# Editing a minibinder against ribonuclease VapC

The target is ribonuclease VapC from Gammaproteobacteria.

Target sequence: MILLDTHAWVRWLHPEISGKLPERLRSWLEAVDEPLAVSVISALEVAQLVKKGTLTLPLSLPDWFDAALTESAIECLALTPGLLHASTLLPDIHKDPADRIIIATAQARNARLVTVDETIQTYPDLRTVWSL

Starting binder: GLSPEEKKDKKLFEFLEGRFRLVRRAFRLFKRAYERAKAAGEQKEFARENAEEFFRLKRILEGLKEFAKQSPEIEKDLKEILKELDEIQKDLGL

Predicted structure:
């Protein structure tokens, strides 16, 4: 399973708004023989960015969620209390609760996490992908 | 430069293109699993377990037909995928 962080997910779908993913990474994502997923917490992050005005989408947010998840064949992973608890037990390397939830999700699902964040890349028991 | 409407149209086109690439990728994964099941003679079990995913992918890809007209390359790819979906549907008895 390949888990996209919020930034990678948005950059895949909106290269003109958020910048293109590196070409080798994009090609690898198209070719890798594993399902793609995002955490439902990434939907919250997108909603917060739209509310703040830092992200402007070409669709209403409800329509964008339908298009970017169900209509894009990306699995949207739910949260559980056990997963949220696990996120609080992570080493204090990265402090953002949403990123910690995404890290814990990748660990629990034995997924490779696509992230540009070099701090996240330092977590133990976490496989990350960015520089190919 | 581009007008505000042309910039919005370009952003929407790129969004739809990104979606097409993701769904095309999901179809390739589905097709690979189907081919393994067919090689093992397990089409009936595969159809029973995967009918919902098959019709979901077909519905999504059919919904992209109007968008695909904006690019000859995407339209060609989509037509080939829909033909393959029809062939898989017949083989699975769906």
């Amino acid at each position: 399973m390949i888990l996209l962080d919020t930034h990678a997910w948005v950059r895949w779908l909106h290269p003109e708004i958020s910048g293109k993913l590196p070409e080798r990474l994009r090609s690898w994502l198209e070719a890798v023989d594993e399902p793609l997923a995002v955490s439902v917490i990434s939907a919250l992050e997108v909603a917060q960015l739209v509310k703040k005005g830092t992200l402007t989408l070409p669709l209403s947010l409800p329509d964008w969620f339908d298009a970017a998840l169900t209509e894009s064949a990306i699995e949207c992973l739910a949260l559980t209390p056990g997963l949220l608890h696990a996120s609080t037990l992570l080493p204090d390397i990265h402090k953002d609760p949403a990123d910690r939830i995404i890290i814990a999700t990748a660990q629990a699902r034995n997924a490779r996490l696509v992230t540009v964040d070099e701090t996240i890349q330092t977590y133990p028991d976490l496989r990350t992908v960015w520089s190919l | 430069g581009l007008s505000p409407e042309e910039k919005k149209d370009k952003k929407l086109f790129e969004f739809l293109e990104g979606r097409f690439r993701l769904v095309r990728r999901a179809f390739r994964l589905f097709k690979r699993a189907y081919e393994r099941a067919k090689a093992a003679g397990e089409q009936k079990e595969f159809a029973r377990e995967n009918a919902e995913e098959f019709f979901r992918l077909k519905r999504i890809l059919e919904g992209l037909k109007e968008f695909a007209k904006q690019s000859p390359e995407i339209e060609k790819d989509l037509k080939e995928i829909l033909k393959e979906l029809d062939e898989i549907q017949k083989d699975l008895g769906l």

Every structure and every effect on binding described here was predicted by computer, and none was measured.

## V23->N/R25->W

With V23->N/R25->W, the modelled interface deteriorated sharply, and the mutant could not be placed reliably on the target. In the starting design, the binder's V23 had rested on target S72, while its R25 lay against target E30 and L36 and hydrogen-bonded to the backbone of L29, V32 and E34. A rigid tryptophan probably cannot reproduce those bonds, though the asparagine may share the blame.

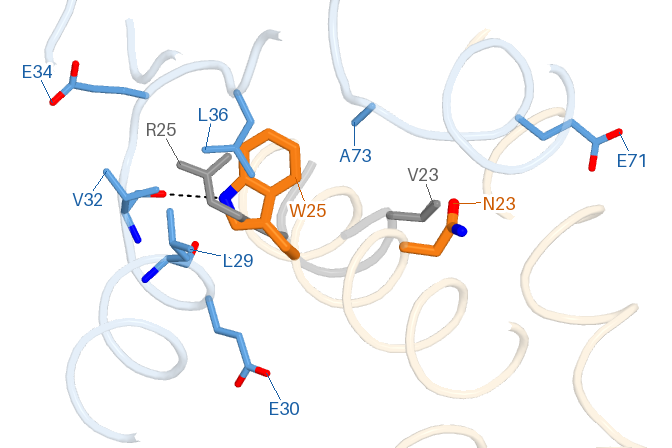
R25->W and V23->N near target L29, E30, V32, E34, L36 and E71, with old side chains gray, new ones orange and target residues blue. In every panel, a dashed line is a polar contact in that particular model; the text follows the consensus of the predictions, so the two can differ.

## R32->A/R56->Q

R32->A/R56->Q left the modelled interface essentially unchanged, so the starting design remained the incumbent. Alanine gave up the salt bridge from binder R32 to target D33, and binder position 56 only grazed the target with either side chain. The bridge seemed dispensable here, although new contacts, including one from binder R28 to the target's A31 backbone, may have compensated.

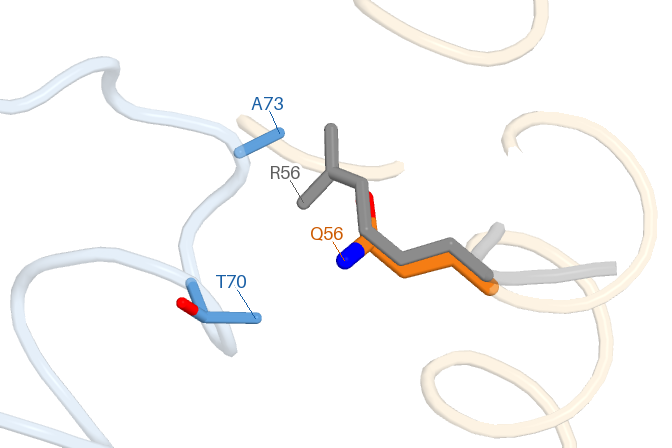
R56->Q beside target T70 and A73.

## V23->I/A26->F

The V23->I/A26->F mutant was expected to be a weaker binder. Both larger side chains found more to touch: isoleucine reached target E71 as well as S72, and phenylalanine settled on target A73. However, binder F15 lost target A68, and binder R19 traded its backbone bond to target E71 for a salt bridge. The added bulk may have nudged the helix out of place.

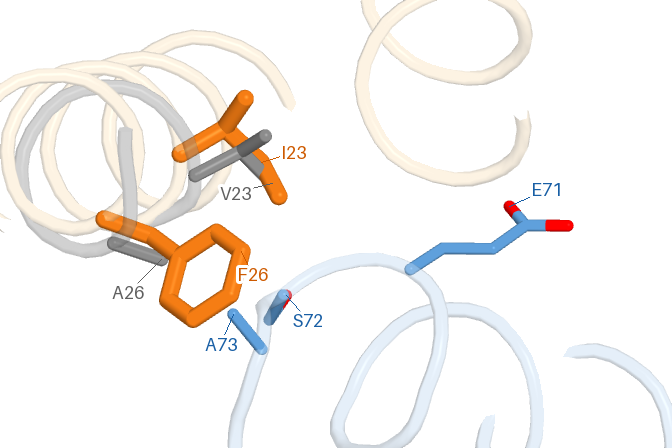
V23->I and A26->F facing target E71, S72 and A73.

## K10->M/L29->F

K10->M/L29->F made no real difference to the modelled interface. The binder's new phenylalanine spread from target D33 onto E34 and P35, while the methionine largely let go of target E16. A gain and a loss may have cancelled, or neither mattered much.

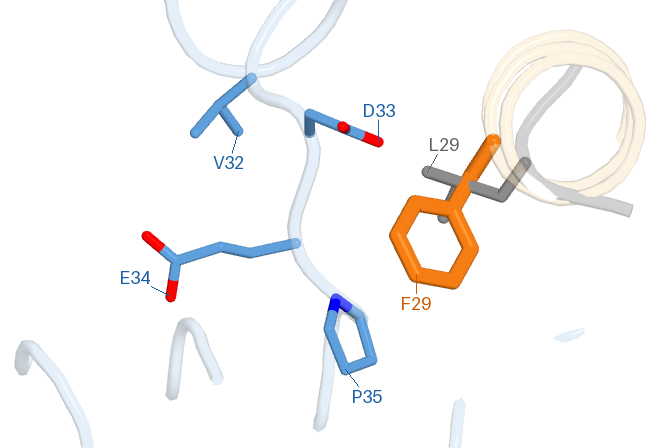
L29->F along target V32, D33, E34 and P35.

## R19->H/R24->L

The modelled interface deteriorated with R19->H/R24->L. Histidine kept the arginine's bond to the target's A67 backbone and hydrogen-bonded to E71 and S72, but leucine could not replace the salt bridge from binder R24 to target E30. The backbone bond between binder G18 and target W12 also disappeared. Either edit could have been responsible.

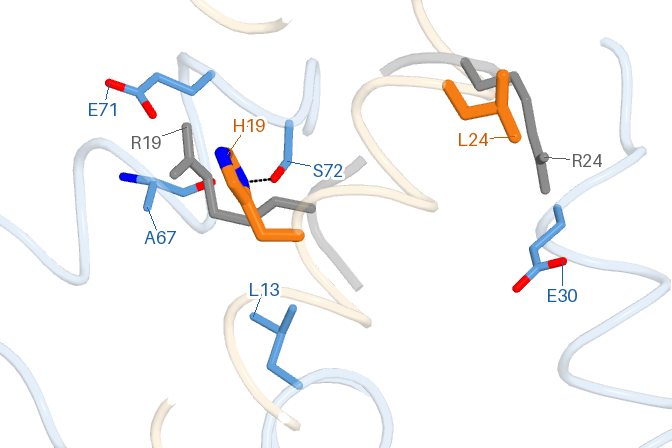
R19->H and R24->L with target L13, E30, A67, E71 and S72.

## E14->D/F15->Y

E14->D/F15->Y was expected to be a much weaker binder. The binder's F15 had filled a largely hydrophobic pocket formed by target L13, H14, L59, W64, A67 and A68. Tyrosine occupied it too and hydrogen-bonded to the backbone of W64 and A68, but those bonds may not repay the cost of burying a hydroxyl. The aspartate, meanwhile, still held a negative charge near target E16.

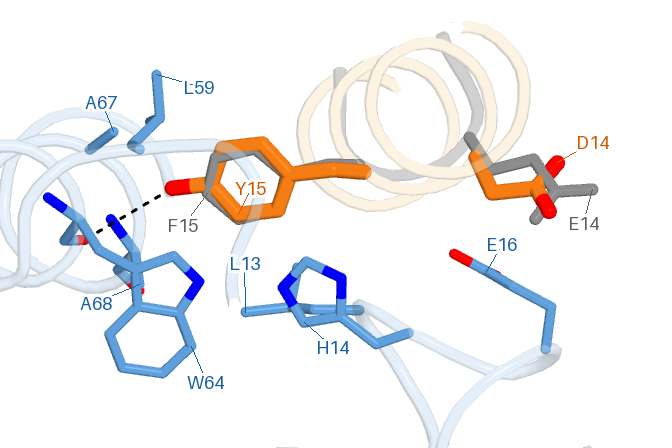
F15->Y and E14->D among target L13, H14, E16, L59, W64, A67 and A68.

## E14->K/G18->Y

For E14->K/G18->Y, the modelled interface deteriorated. Lysine removed the like-charge pairing with target E16 but found no lasting partner. Tyrosine touched target P15, while the backbone bond that binder G18 had made to target W12 was lost. Glycine plausibly allows a close approach that a large ring prevents.

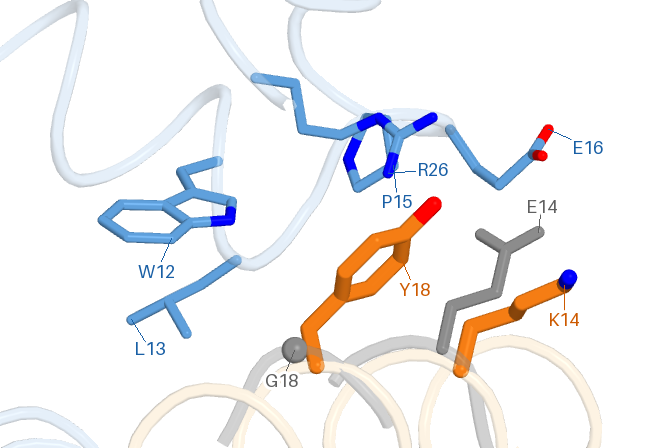
G18->Y and E14->K near target W12, L13, P15, E16 and R26.

## R56->N/L57->F

The R56->N/L57->F mutant was expected to bind about as well as the incumbent. Both positions lie on the binder's second helix and had only brushed the target around A73. Neither replacement held a contact, so there was apparently little to lose.

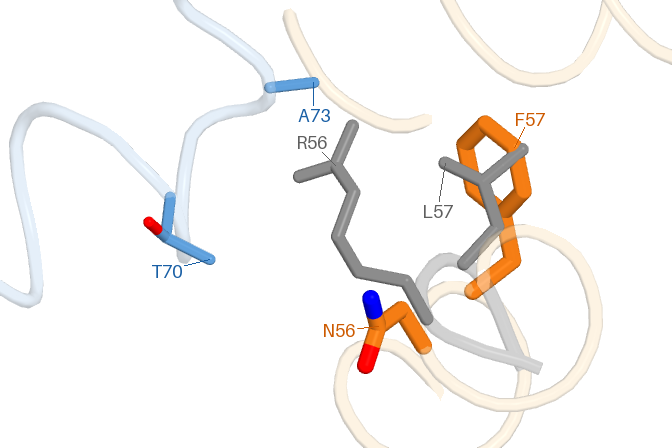
R56->N and L57->F opposite target T70 and A73.

## R19->V/L29->F

With R19->V/L29->F, the modelled interface improved, and this mutant became the incumbent. Valine gave up the arginine's bonds to the backbone of target A67 and E71 and sat against A67 and S72. Phenylalanine again covered target D33, E34 and P35, and binder R21 came to rest on target W12.

A compact side chain may fit position 19 more easily. The earlier neutral result with L29->F hints that valine mattered, but neither edit was tested alone.

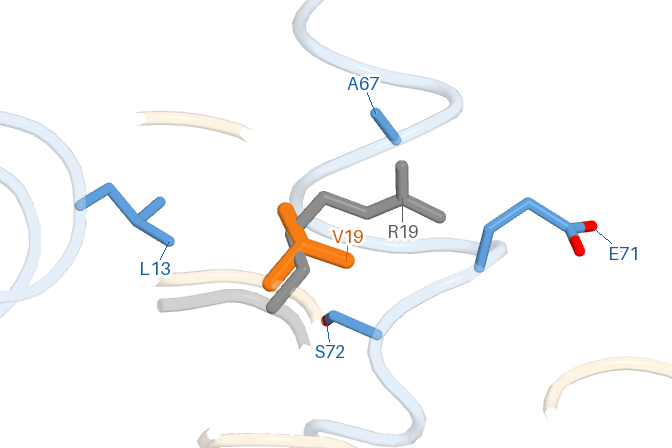
R19->V beside target L13, A67, E71 and S72.

## E14->Q/R32->I

E14->Q/R32->I made the modelled interface deteriorate severely. Glutamine replaced the repulsion from target E16 with a hydrogen bond, which looks favorable. Isoleucine lost binder R32's salt bridge to target D33 and its bond to the target's V32 backbone. Since alanine had been tolerated there in the starting design, the contacts do not readily explain so large a drop.

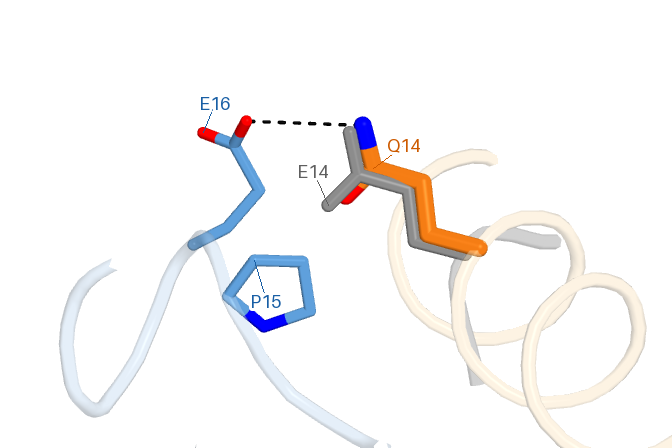
E14->Q next to target P15 and E16.

## L22->Y/R56->I

A far weaker binder was expected from L22->Y/R56->I. The binder's L22 had lain on target W12 and S72, and tyrosine pushed further in, reaching L4, W9, L13, L36 and I74 too. Binder V19 and V23 both came off target S72, suggesting that the ring was too large or too polar for this hydrophobic recess. The isoleucine made no stable contact, at a position that had already tolerated other edits.

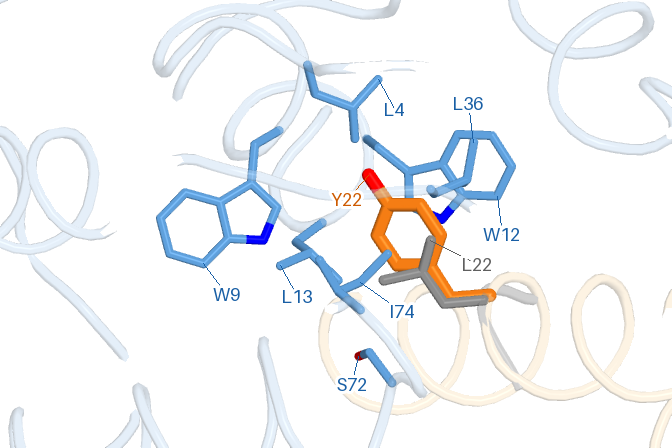
L22->Y among target L4, W9, W12, L13, L36, S72 and I74.

## K11->D/L12->A

The modelled interface held steady with K11->D/L12->A. Despite the reversed charge, aspartate touched target I17 and P58 just as lysine had. Alanine kept target P58 but no longer reached L59. This end of the binder's first helix seemed to need neither the positive charge nor the full leucine.

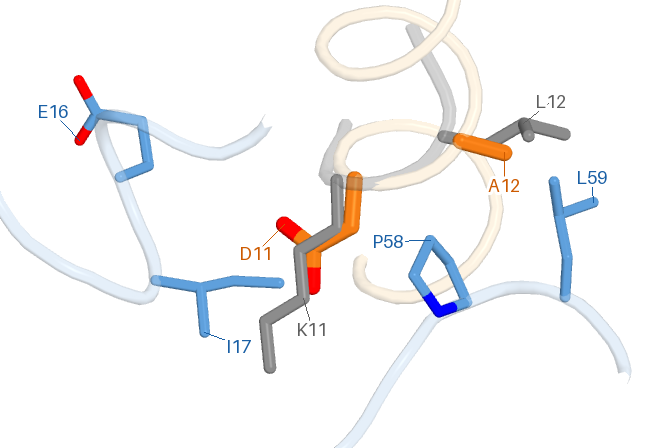
K11->D and L12->A by target E16, I17, P58 and L59.

## F15->D/L22->F

F15->D/L22->F was expected to be a much weaker binder, and no trustworthy complex emerged. Aspartate would put a charge in the hydrophobic pocket by target L59 and W64, while phenylalanine would add bulk where leucine had met target W12 and S72. Either could plausibly disrupt the fit.

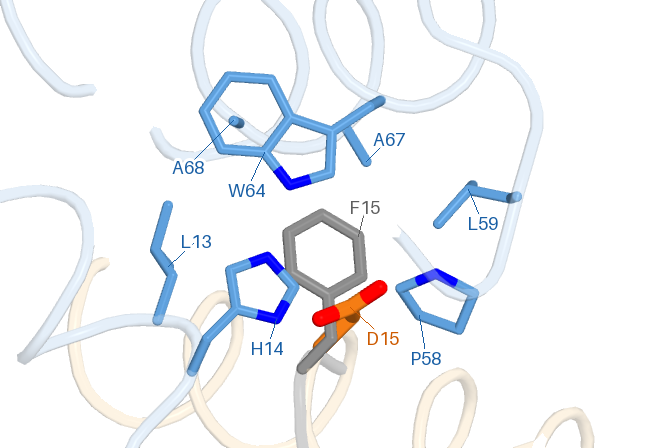
F15->D laid onto the incumbent's pose, with target L13, H14, P58, L59, W64, A67 and A68.

## R25->Q/I60->L

R25->Q/I60->L improved the modelled interface and was carried forward as the new incumbent. Glutamine lost the arginine's bond to the target's L29 backbone but kept those to V32 and E34, and still lay against E30 and L36. On the binder's second helix, leucine added target A73 to the existing contact with E71.

Binder V23 also gained a backbone-to-backbone bond with target S72, and binder L22 regained target I74. The helices may have seated more snugly, though the credit cannot be divided between the edits.

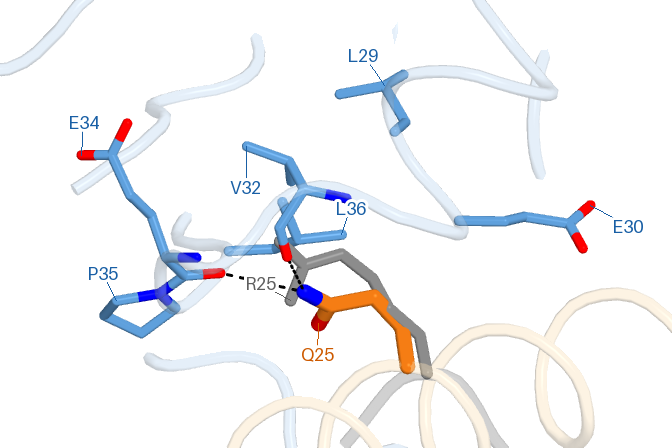
R25->Q against target L29, E30, V32, E34, P35 and L36.

## F15->H/F29->Y

The modelled interface deteriorated drastically with F15->H/F29->Y, leaving no dependable binding geometry. Histidine is smaller and more polar than phenylalanine and probably suits the pocket around target L59 and W64 poorly. That seems a likelier cause than an extra hydroxyl on the ring that had covered target D33, E34 and P35.

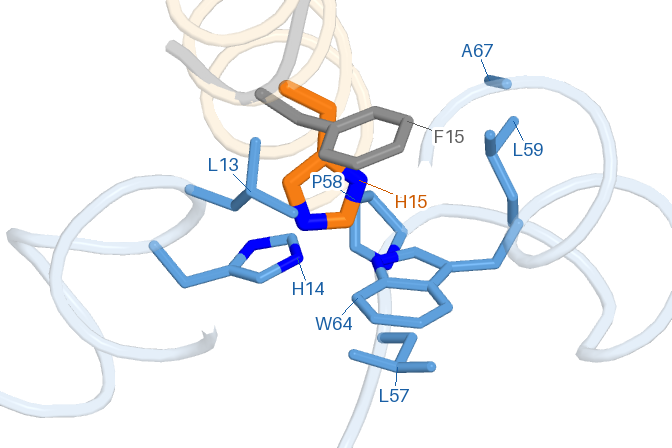
F15->H laid onto the incumbent's pose, with target L13, H14, L57, P58, L59, W64 and A67.

## L12->Y/F15->Y

L12->Y/F15->Y was expected to be a weaker binder. Binder Y12 touched target L59 as leucine had, and binder Y15 kept the pocket contacts while again bonding to the backbone of target W64 and A68. The contacts alone show no loss, but every replacement of F15 had now accompanied a setback, consistent with a pocket that prefers a nonpolar ring.

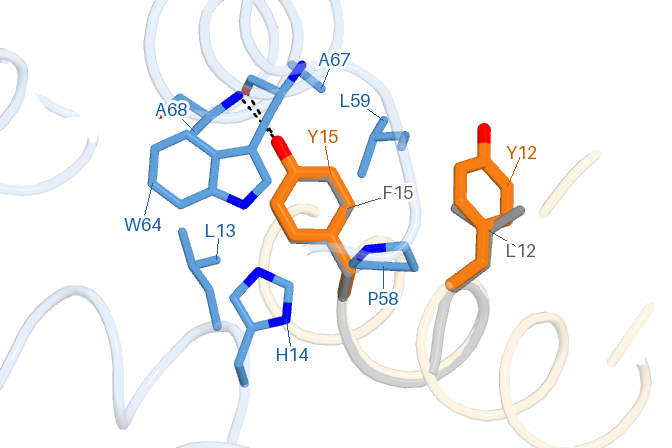
F15->Y and L12->Y with target L13, H14, P58, L59, W64, A67 and A68.

## F29->Y/L60->R

F29->Y/L60->R neither improved nor worsened the modelled interface appreciably. Tyrosine covered the same target loop as phenylalanine, and arginine kept the contacts with target E71 and A73 while adding a bond to the T70 backbone. Tolerance of tyrosine here pointed to histidine as the problem in F15->H/F29->Y.

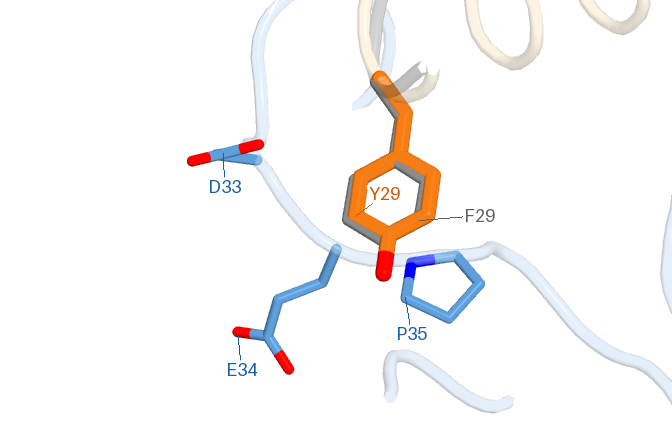
F29->Y over target D33, E34 and P35.

## L12->Q/R32->Y

With L12->Q/R32->Y, the mutant was expected to be a weaker binder. Glutamine left target L59 and bonded to the P58 backbone. Tyrosine still touched target D33 but lost the arginine's bonds to the backbone of A31 and V32. Binder R28 also lost its bond to target E30, and binder R36 its salt bridge to target D33, so this polar network may have loosened as a whole.

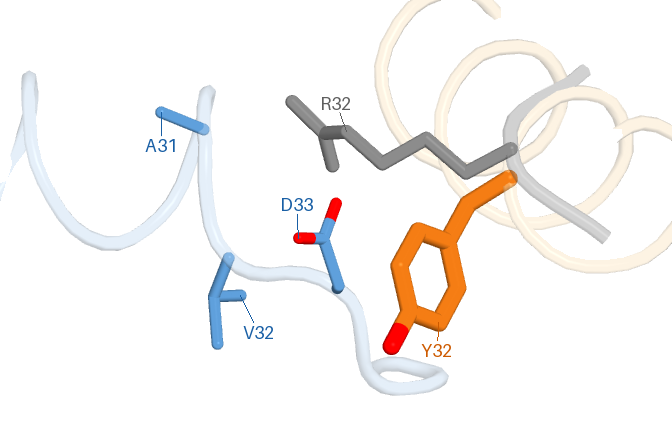
R32->Y near target A31, V32 and D33.

## R21->L/F29->V

Predicted binding was about the same for R21->L/F29->V, and the incumbent stayed. Leucine kept the contact with target W12, shedding both a salt bridge to target E30 and a repulsion from target R26, which may have offset each other. Valine held target D33 and E34 but fell short of P35.

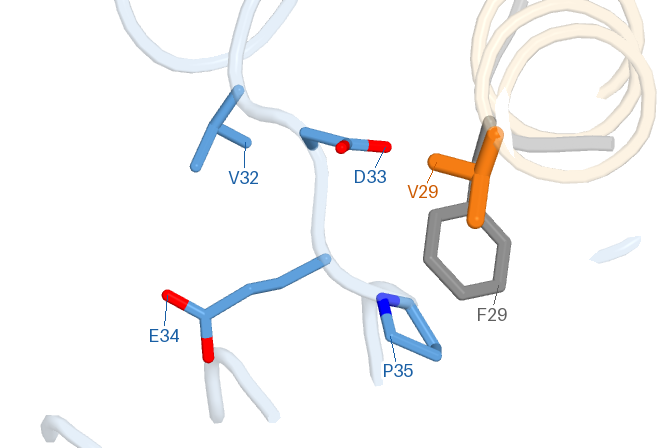
F29->V beside target V32, D33, E34 and P35.

## The resulting design

The best design combined R19->V/L29->F with R25->Q/I60->L. It was expected to be a far stronger binder than the starting design, and its interface was predicted with confidence.

Final binder: GLSPEEKKDKKLFEFLEGVFRLVRQAFRFFKRAYERAKAAGEQKEFARENAEEFFRLKRLLEGLKEFAKQSPEIEKDLKEILKELDEIQKDLGL

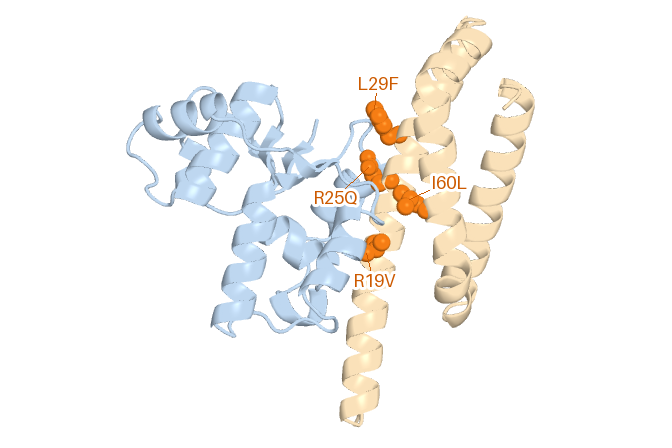
The whole final complex, with the target pale blue, the binder pale orange and the side chains that differ from the start as orange spheres.

## What VapC wants from a binder

Because the edits came in pairs, preferences at single positions are inferences. The predictions favor an interface carried by the binder's first helix, with phenylalanine at position 15 in the pocket around target L13, L59 and W64, glycine at 18 close to target W12, and leucine at 22 between target W12, S72 and I74. They also favor compact valines at 19 and 23 against target S72.

Further along, the predictions favor polar side chains that engage the target's acidic stretch from E30 to E34. Glutamine at binder position 25 supplied backbone bonds, and arginine at 24 paired with target E30. Arginine is the safer choice at 32, although alanine was tolerated early on. On the second helix, leucine or arginine at 60 suited target E71 and A73, while binder positions 10, 11, 21, 29, 56 and 57 accepted substitutions.

The predictions argue against polar or charged groups at binder position 15 and large rings at 18, 22, 25 and 32, and possibly at 26. Extra contacts were no guarantee of a better modelled interface, especially when neighboring residues lost their hold on the target.